Mutating a minibinder against a Bacteroidales lipocalin-like protein

The target is a lipocalin-like domain-containing protein from Bacteroidales, with this sequence: MLSSTACSSDDETEKSEAFDYETTFLAHEWQISALYQRVGSIFIDVKEAPLFCSFTSDAISFSETTEVNHFDEGGKITQTTTEIIPCGHYTYLIKENKIQIDNQIFTITDNNGTLVLQNEDWKLVLVEK

The starting minibinder has this sequence: MSEEELRRLFRELLDALLSTSPEEFRERVRRMIREGKVSREDAIEGLAQLYKYVYRHGYKPSPPVFYREFSAEAKERLELLKRIIIELQEEQ

Predicted structure:
Amino acid sequence: MLSSTACSSDDETEKSEAFDYETTFLAHEWQISALYQRVGSIFIDVKEAPLFCSFTSDAISFSETTEVNHFDEGGKITQTTTEIIPCGHYTYLIKENKIQIDNQIFTITDNNGTLVLQNEDWKLVLVEK
Amino acid sequence: MSEEELRRLFRELLDALLSTSPEEFRERVRRMIREGKVSREDAIEGLAQLYKYVYRHGYKPSPPVFYREFSAEAKERLELLKRIIIELQEEQ
């Protein structure tokens, strides 16, 4: 009935003003839905396998999954299993809307719950797992 | 460009990348555009798909996410593809 309330806007504003990305990062496991590398004016998604990250108070850990096929004597696949492969473990530091991971600094933006980490070379798109 | 057309372009570009010199490859791409066989935008799309392919297949298993190591051959191919993509973008 009263459509003049700004509750939705206030929620979005408080989220932006808080810059509490560490709490958000720690609250979830993350899927990296795209791993972009910049080439001129375009970004090329160079992710090869499902890619994930998770945070502790001290570190960010990356992992990917790969499928391992098992074959019979005739070369037919009899079973496929999923293996988790660690692919990075780094310290991080968050200050306002920036996160430093190892020696790279990214700007954090929040696109309706999707977090984007971007610098001149890379863009990572993080979606809650 | 249709998905089938993109797959054909990709295969043609991949075969050329593997079988020609860098200069010959670059000239072949530019000739395809000049002759109207592919638009500049579609060529960039095909080259981006080829870049992704070389990136995925040119590094050691289980690499660090940011510090991937590539064979010397893959590095050269990635740099060639970057250069051509950037050239085509700048000629708009």

All structures and binding outcomes here are computational predictions, and none has been measured experimentally.

Q: What does Y51K+K82Q do to the starting binder?

A: The mutant ranks lower, so the starting design remains the parent sequence. The mutations replace an aromatic ring in helix 3 with a charged side chain and remove a charge from helix 4. Neither binder can be placed reliably on the target, so no contact explains the difference.

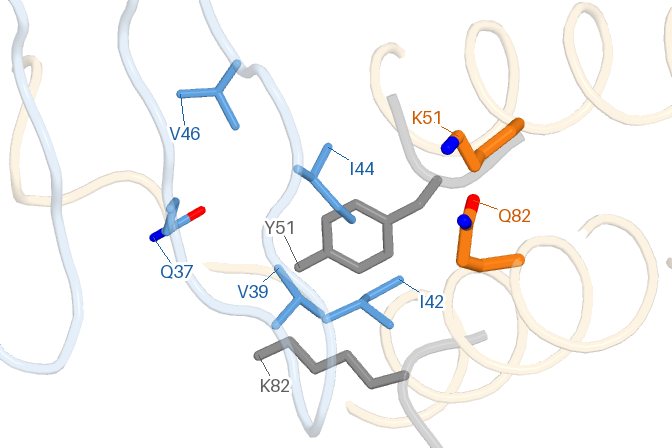
Y51K+K82Q near target Gln37, Val39, Ile42, Ile44 and Val46, with old side chains gray, new ones orange and target residues blue. The close-ups each come from a single predicted structure, whose polar contacts are dashed; the text follows the consensus of the predictions, so the two can differ.

Q: How does Y51F fare?

A: Predicted binding is essentially unchanged, and the mutation is not kept. Phenylalanine retains the ring and drops only the hydroxyl. The binder's position on the target is still uncertain, so this says little about the surroundings of that ring.

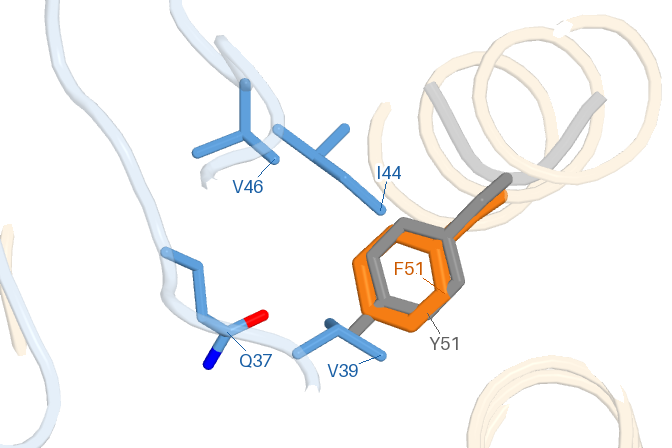
Y51F with target Gln37, Val39, Ile44 and Val46.

Q: What is the effect of A48Y+Y55W+Y59R?

A: The calculation disfavors it, and the parent sequence stays. Two side chains in helix 3 grow larger, and a tyrosine in the following loop gives way to a positively charged arginine. No dependable arrangement of the complex emerges, and the three effects cannot be separated.

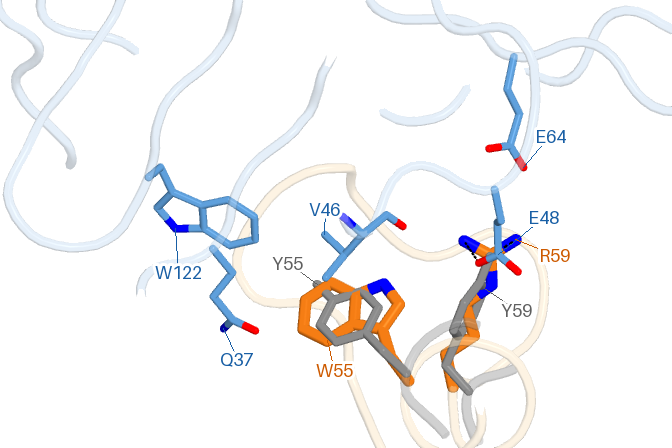
Y55W+Y59R with target Gln37, Val46, Glu48, Glu64 and Trp122.

Q: What happens with S62R?

A: The ranking hardly moves, and serine stays. Arginine gives the binder's loop a long, charged side chain, but the binder still finds no well-defined site.

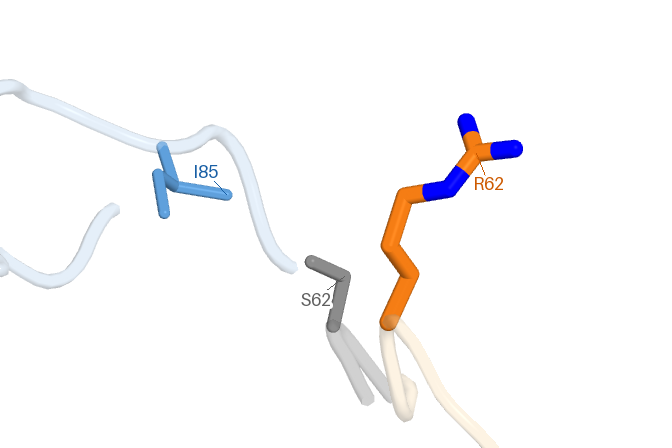
S62R with target Ile85.

Q: And with Y67W?

A: This mutation is predicted to stabilize the complex, and the mutant becomes the parent sequence. For the first time the binder has a well-defined position. Its Trp67, in the loop between helices 3 and 4, rests against target Tyr90, Gln104 and Phe106 and hydrogen bonds to Asn103. Tryptophan offers a broader ring surface than tyrosine, along with an NH donor, which plausibly suits this mix of aromatic and polar neighbors.

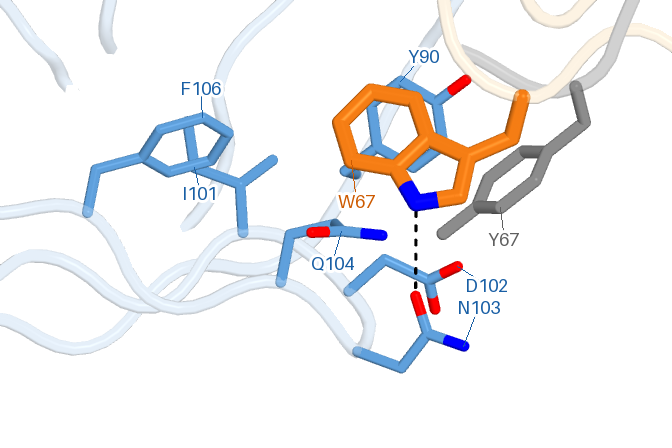
Y67W with target Tyr90, Asn103, Gln104 and Phe106.

Q: What does I44M+Y55R do to this parent sequence?

A: Predicted binding is weaker, and both mutations are dropped. Binder Ile44 only grazes target Ile42, whereas binder Tyr55 lies against target Val46 and Trp122. The mutant loses its defined placement. Putting a charge beside those nonpolar side chains is a possible cause, although I44M may contribute.

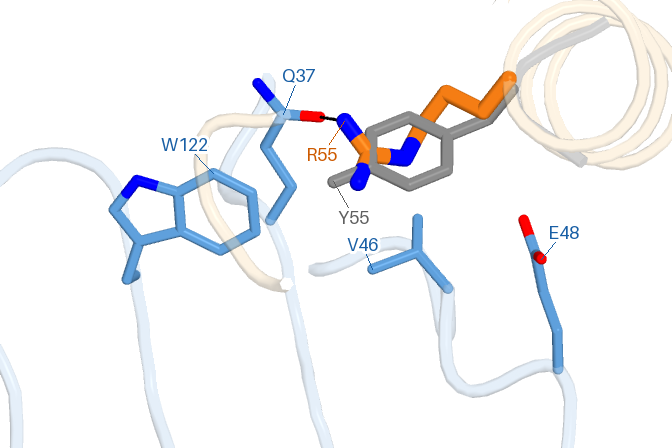
Y55R with target Gln37, Val46, Glu48 and Trp122.

Q: How does V65G compare?

A: It ranks about level with the parent sequence and is not adopted. Binder Val65 touches target Leu51, Phe62 and Cys87 and forms a main-chain hydrogen bond with Cys87. Glycine makes no consistent contact. The contacts do not explain why this loss costs so little, but the valine appears dispensable.

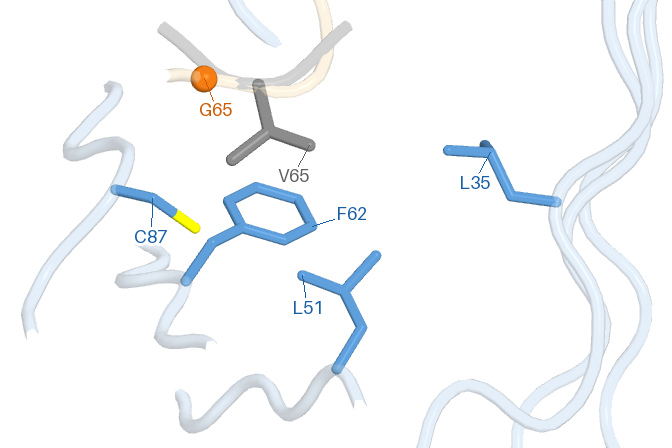
V65G with target Leu35, Leu51, Phe62 and Cys87.

Q: What comes of K52I+Q89V?

A: The pair is predicted to destabilize the complex and is discarded. Binder Lys52 brushes target Asp45 and Lys47, while binder Gln89, in helix 4, hydrogen bonds to both the side chain and backbone of target Ser41. The mutant has no reliable placement. Both new side chains are nonpolar and cannot hydrogen bond, which may suit these polar spots poorly.

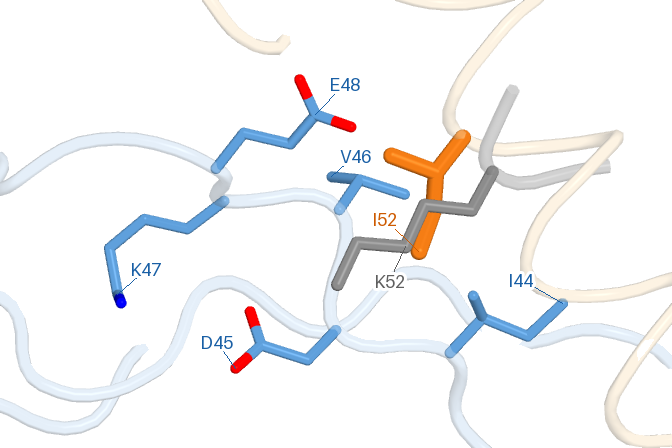
K52I with target Ile44, Asp45 and Lys47.

Q: What about Y55L+P63I+V65Y?

A: This mutant ranks lower, leaving the parent sequence in place. It removes the binder ring beside target Val46 and Trp122, replaces a proline that skims target Cys87 and Gly88, and puts a large ring where valine meets target Leu51 and Phe62. The binding arrangement becomes uncertain. Lost packing and crowding are both possible, and no single mutation can be blamed.

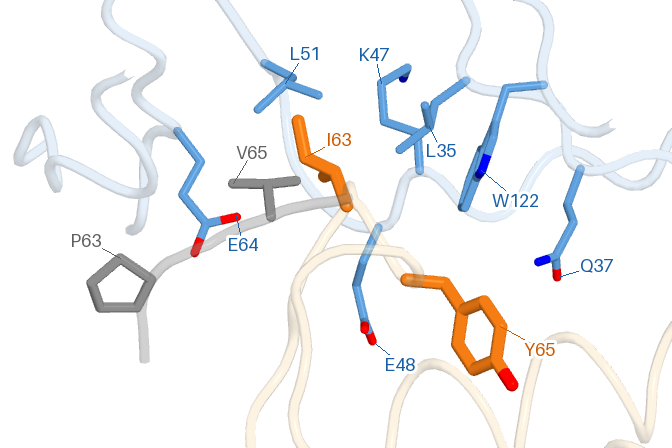
P63I+V65Y laid onto the earlier design's pose, with target Leu35, Leu51, Glu64 and Trp122 among the residues drawn.

Q: What does W67Q do?

A: It is disfavored by the calculation, so tryptophan stays. Glutamine can still hydrogen bond, but it has no ring to set against target Tyr90, Gln104 and Phe106, and the binder no longer settles in a clear position. This suggests that hydrogen-bonding ability alone is insufficient here.

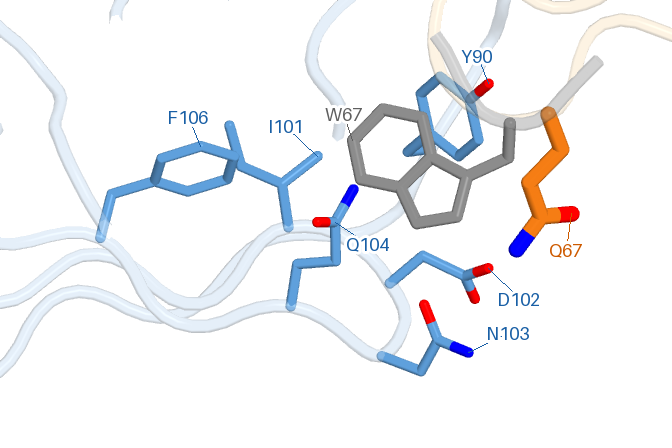
W67Q with target Tyr90, Asn103, Gln104 and Phe106.

Q: How does K52H+W67H+Q89F fare?

A: Predicted binding is much weaker, and the mutant is set aside. Histidine offers a far smaller ring to the patch around target Tyr90 and Phe106, phenylalanine cannot reproduce binder Gln89's hydrogen bonds to target Ser41, and a light contact with target Asp45 is altered too. No trustworthy placement remains. The result fits a need for tryptophan at binder position 67 without isolating it.

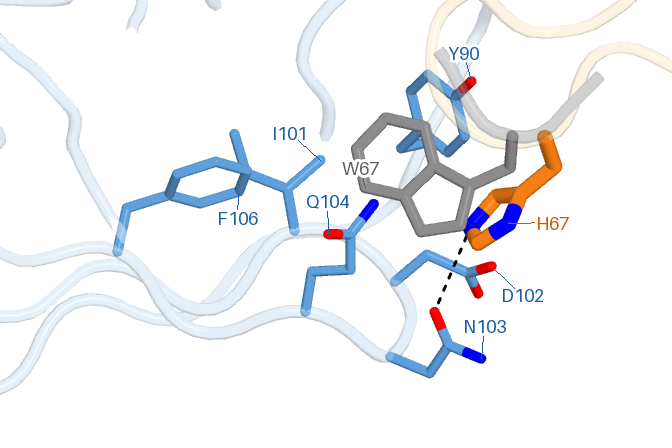
W67H with target Tyr90, Asn103, Gln104 and Phe106.

Q: What is the effect of Y51F+P63A?

A: The calculation favors the pair, which is carried into the parent sequence. Binder Tyr51 hydrogen bonds to target Gln37 and touches Ile44. Phe51 gives up the bond but keeps both neighbors and adds target Val39 and Val46, a largely nonpolar surface that should suit a plain ring. Binder Ala63 grazes target Cys87, much as proline does, and binder Trp67 loses contact with target Phe106. Y51F alone is neutral in the starting binder, which has no defined site, so the gain could reflect the new background, P63A or both.

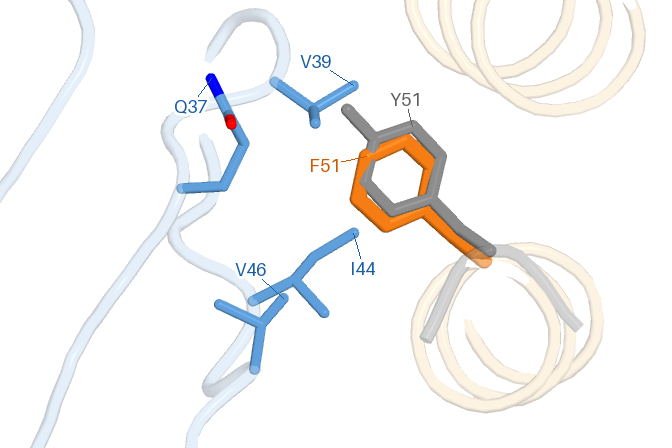
Y51F with target Gln37, Val39, Ile44 and Val46.

Q: What happens with F51L?

A: Predicted binding is about the same, and phenylalanine is retained. The smaller leucine makes only light contact with target Gln37, Val39 and Ile44, and binder Val65 leaves target Phe62. Meanwhile, binder Tyr55 gains a hydrogen bond to target Gln37, and binder Gln89 bonds to the backbone of target Val39 and touches Gly40. These gains may offset the looser packing.

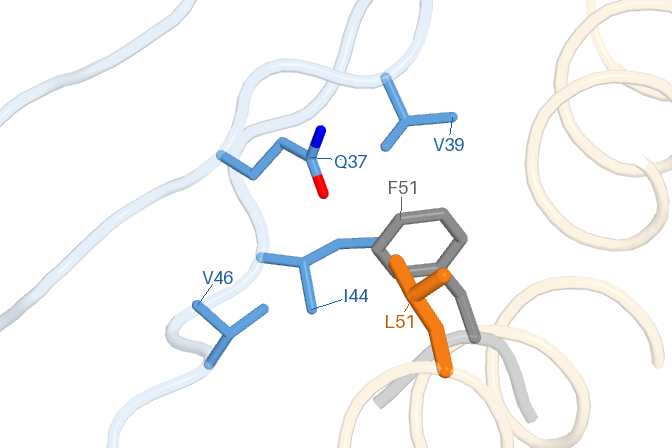
F51L with target Gln37, Val39, Ile44 and Val46.

Q: And with Y55V?

A: The mutant ranks lower and is not kept. Valine still reaches target Val46 but not Trp122. The binder's loop also rearranges: Val65 and Phe66 leave target Phe62, and Val65 trades target Leu51 for Val46. Binder Pro64 picks up target Phe62, and binder Ala63 gains a main-chain bond to target Cys87, apparently without making up the loss. A short, branched side chain seems a poor substitute for a ring here.

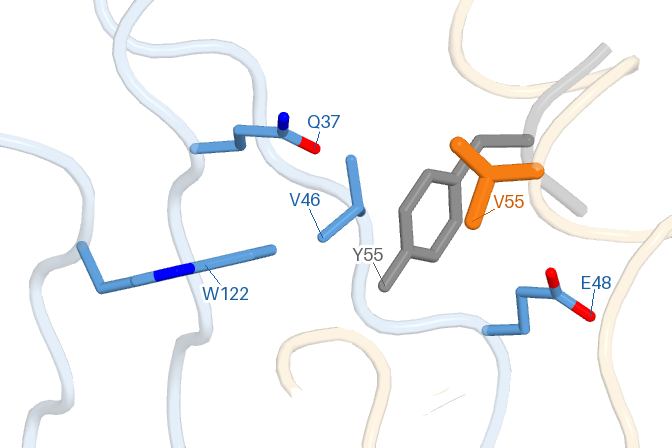
Y55V with target Gln37, Val46, Glu48 and Trp122.

Q: What does S62R+V65G do?

A: Predicted binding is stronger, and both mutations join the parent sequence. Binder position 62 has no lasting contact before or after. Gly65 loses valine's contacts with target Leu51 and Phe62 and sits lightly by Cys87, Gly88 and Tyr90. Its neighbor, binder Phe66, takes over the main-chain bond to target Cys87 and gains Ile32 and Leu51, while leaving Trp122. Binder Phe51 also loses target Val46, and binder Trp67 loses target Asp102. Glycine's flexibility may let the loop reseat, but each mutation is neutral alone in an earlier background, so neither can take sole credit.

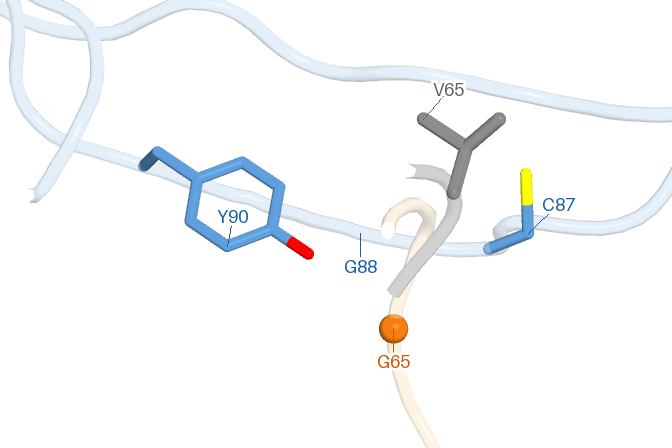
V65G with target Cys87, Gly88 and Tyr90, the old binder laid onto the new pose.

Q: How does Q49M+Y55H+F66P compare?

A: It is strongly favored by the calculation and becomes the parent sequence. Binder position 49 stays out of steady contact. His55 keeps target Val46, loses Trp122 and hydrogen bonds to Gln37, a suitable role for a small polar ring. Pro66 meets target Gln104 and Trp122, giving up phenylalanine's contacts with Ile32, Leu35, Leu51, Phe62, Tyr90 and Leu124 and its backbone bonds to Cys87 and Tyr90.

Elsewhere, binder Phe51 regains target Val46, and binder Lys52 settles against target Ile44 and Asp45. Binder Arg56 loses a bond to the backbone of target Lys47, binder Trp67 leaves target Trp122, and binder Arg68 loses a salt bridge to target Glu64. With so much lost, the contacts alone do not explain the gain. Proline may hold the loop in a better-fitting shape, though this mutant does not isolate its effect.

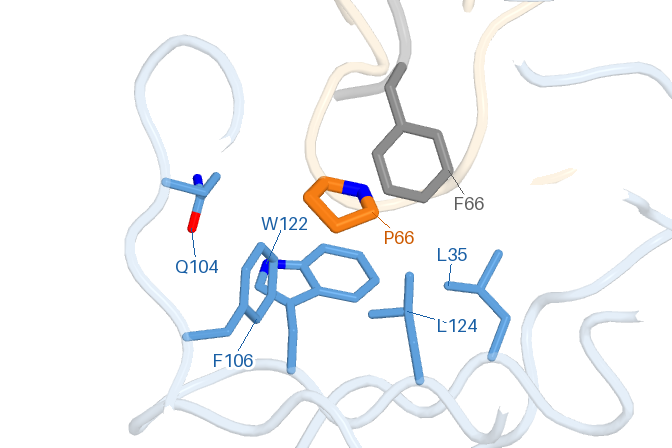
F66P with target Leu35, Gln104, Phe106, Trp122 and Leu124, the old binder laid onto the new pose.

Q: What comes of R68E+I85W?

A: The pair is predicted to destabilize the complex greatly and is dropped. Binder Arg68 forms a salt bridge with target Glu48 and hydrogen bonds to the backbone of Val46, while binder Ile85 leans on target Val39. The mutant cannot be placed with confidence. Glutamate would be expected to repel Glu48, and tryptophan may be too bulky beside Val39, so either could be responsible.

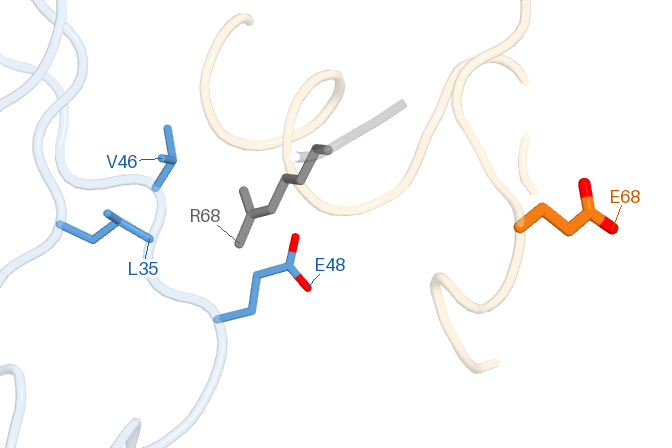
R68E laid onto the earlier design's pose, with target Leu35, Val46 and Glu48.

Q: What about Y59N+P66Y?

A: This mutant ranks far lower, and the parent sequence stays. Binder Tyr59 lies against target Glu48 and hydrogen bonds to it, whereas the shorter asparagine holds no regular contact. Tyr66 only brushes target Cys87, in place of proline's contacts with Gln104 and Trp122. The binder shifts, breaking links from its Lys52, Arg56 and Arg62 to target Ile44, Glu48 and Glu64, respectively. Either mutation could drive that movement.

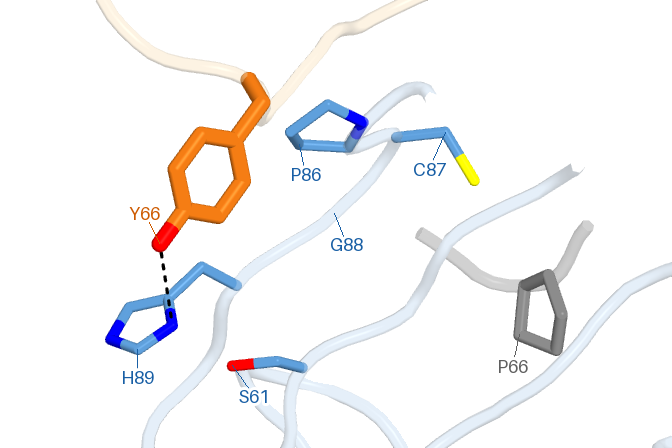
P66Y with target Pro86, Cys87, Gly88 and His89, the old binder laid onto the new pose.

Q: What does P66N do?

A: Predicted binding is much weaker, so proline is kept. Asparagine loses target Gln104 and Trp122 and finds no stable partner. The binder moves, its Lys52 leaves target Ile44, and its Arg56 and Tyr59 lose their hydrogen bonds to target Glu48. This single mutation shows that proline matters in the modeled complex, probably because its ring both restricts the loop's backbone and supplies a compact nonpolar surface.

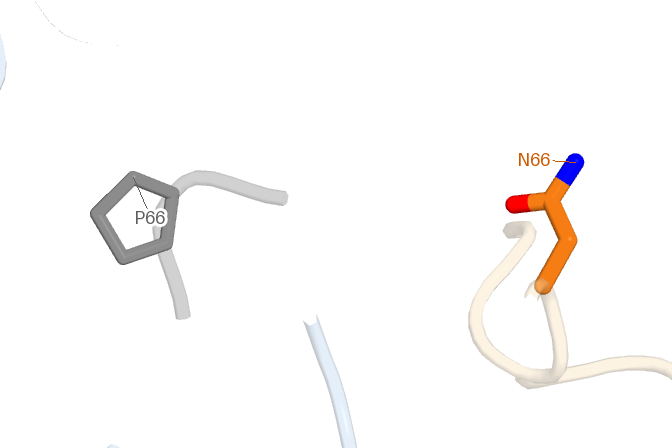
P66N with the old binder laid onto the new pose and no target residue close enough to be drawn.

Q: Which design ranks highest overall?

A: It is the one carrying Q49M+Y51F+Y55H+S62R+P63A+V65G+F66P+Y67W, which ranks far above the start and has a confidently predicted interface.

Its sequence is: MSEEELRRLFRELLDALLSTSPEEFRERVRRMIREGKVSREDAIEGLAMLFKYVHRHGYKPRAPGPWREFSAEAKERLELLKRIIIELQEEQ

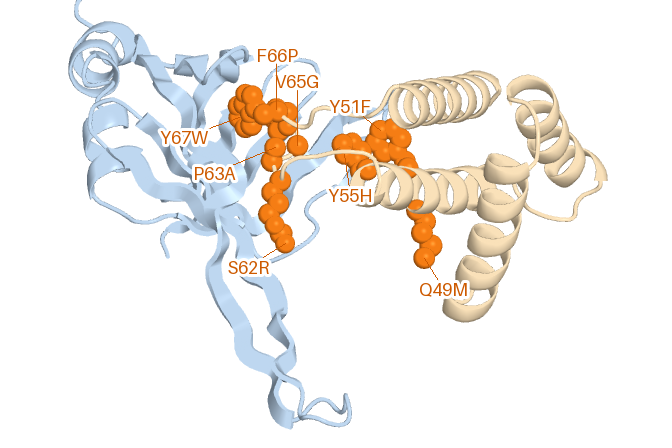
The whole final complex, with the target pale blue, the binder pale orange and side chains that differ from the start shown as orange spheres.

Q: What does this target want from a binder?

A: The predictions favor a loop anchored by a large aromatic side chain next to a proline. Binder Trp67 contacts target Phe62, Tyr90, Ile101, Asp102, Gln104 and Phe106 and hydrogen bonds to Asn103 and the backbone of Ile101. Binder Pro66 meets target Gln104 and Trp122, and binder Pro64 meets target Phe62 and Cys87. Binder positions 66 and 67 have the clearest support from single mutations, while position 65 needs no side chain.

Along binder helix 3, the calculations favor a nonpolar residue at position 51, phenylalanine or leucine, facing target Val39 and Ile44. A ring that can hydrogen bond suits position 55, with histidine reaching target Gln37 and Val46 in the best design. Helix 4 covers target Val39 with Lys82, Ile85 and Ile86, while its Gln89 hydrogen bonds to target Ser41 and the backbone of Val39. The target's acidic residues are met by complementary partners: binder Tyr59, Arg68 and the backbone of Arg56 engage Glu48, and binder Arg62 pairs with Glu64.

The predictions argue against a smaller side chain at binder position 67, against giving up Pro66, and against valine at position 55. With less certainty, because these mutations come in combinations, they also disfavor a negative charge at position 68, a short side chain at 59, added bulk at 65 or 85, and a nonpolar residue in place of Gln89.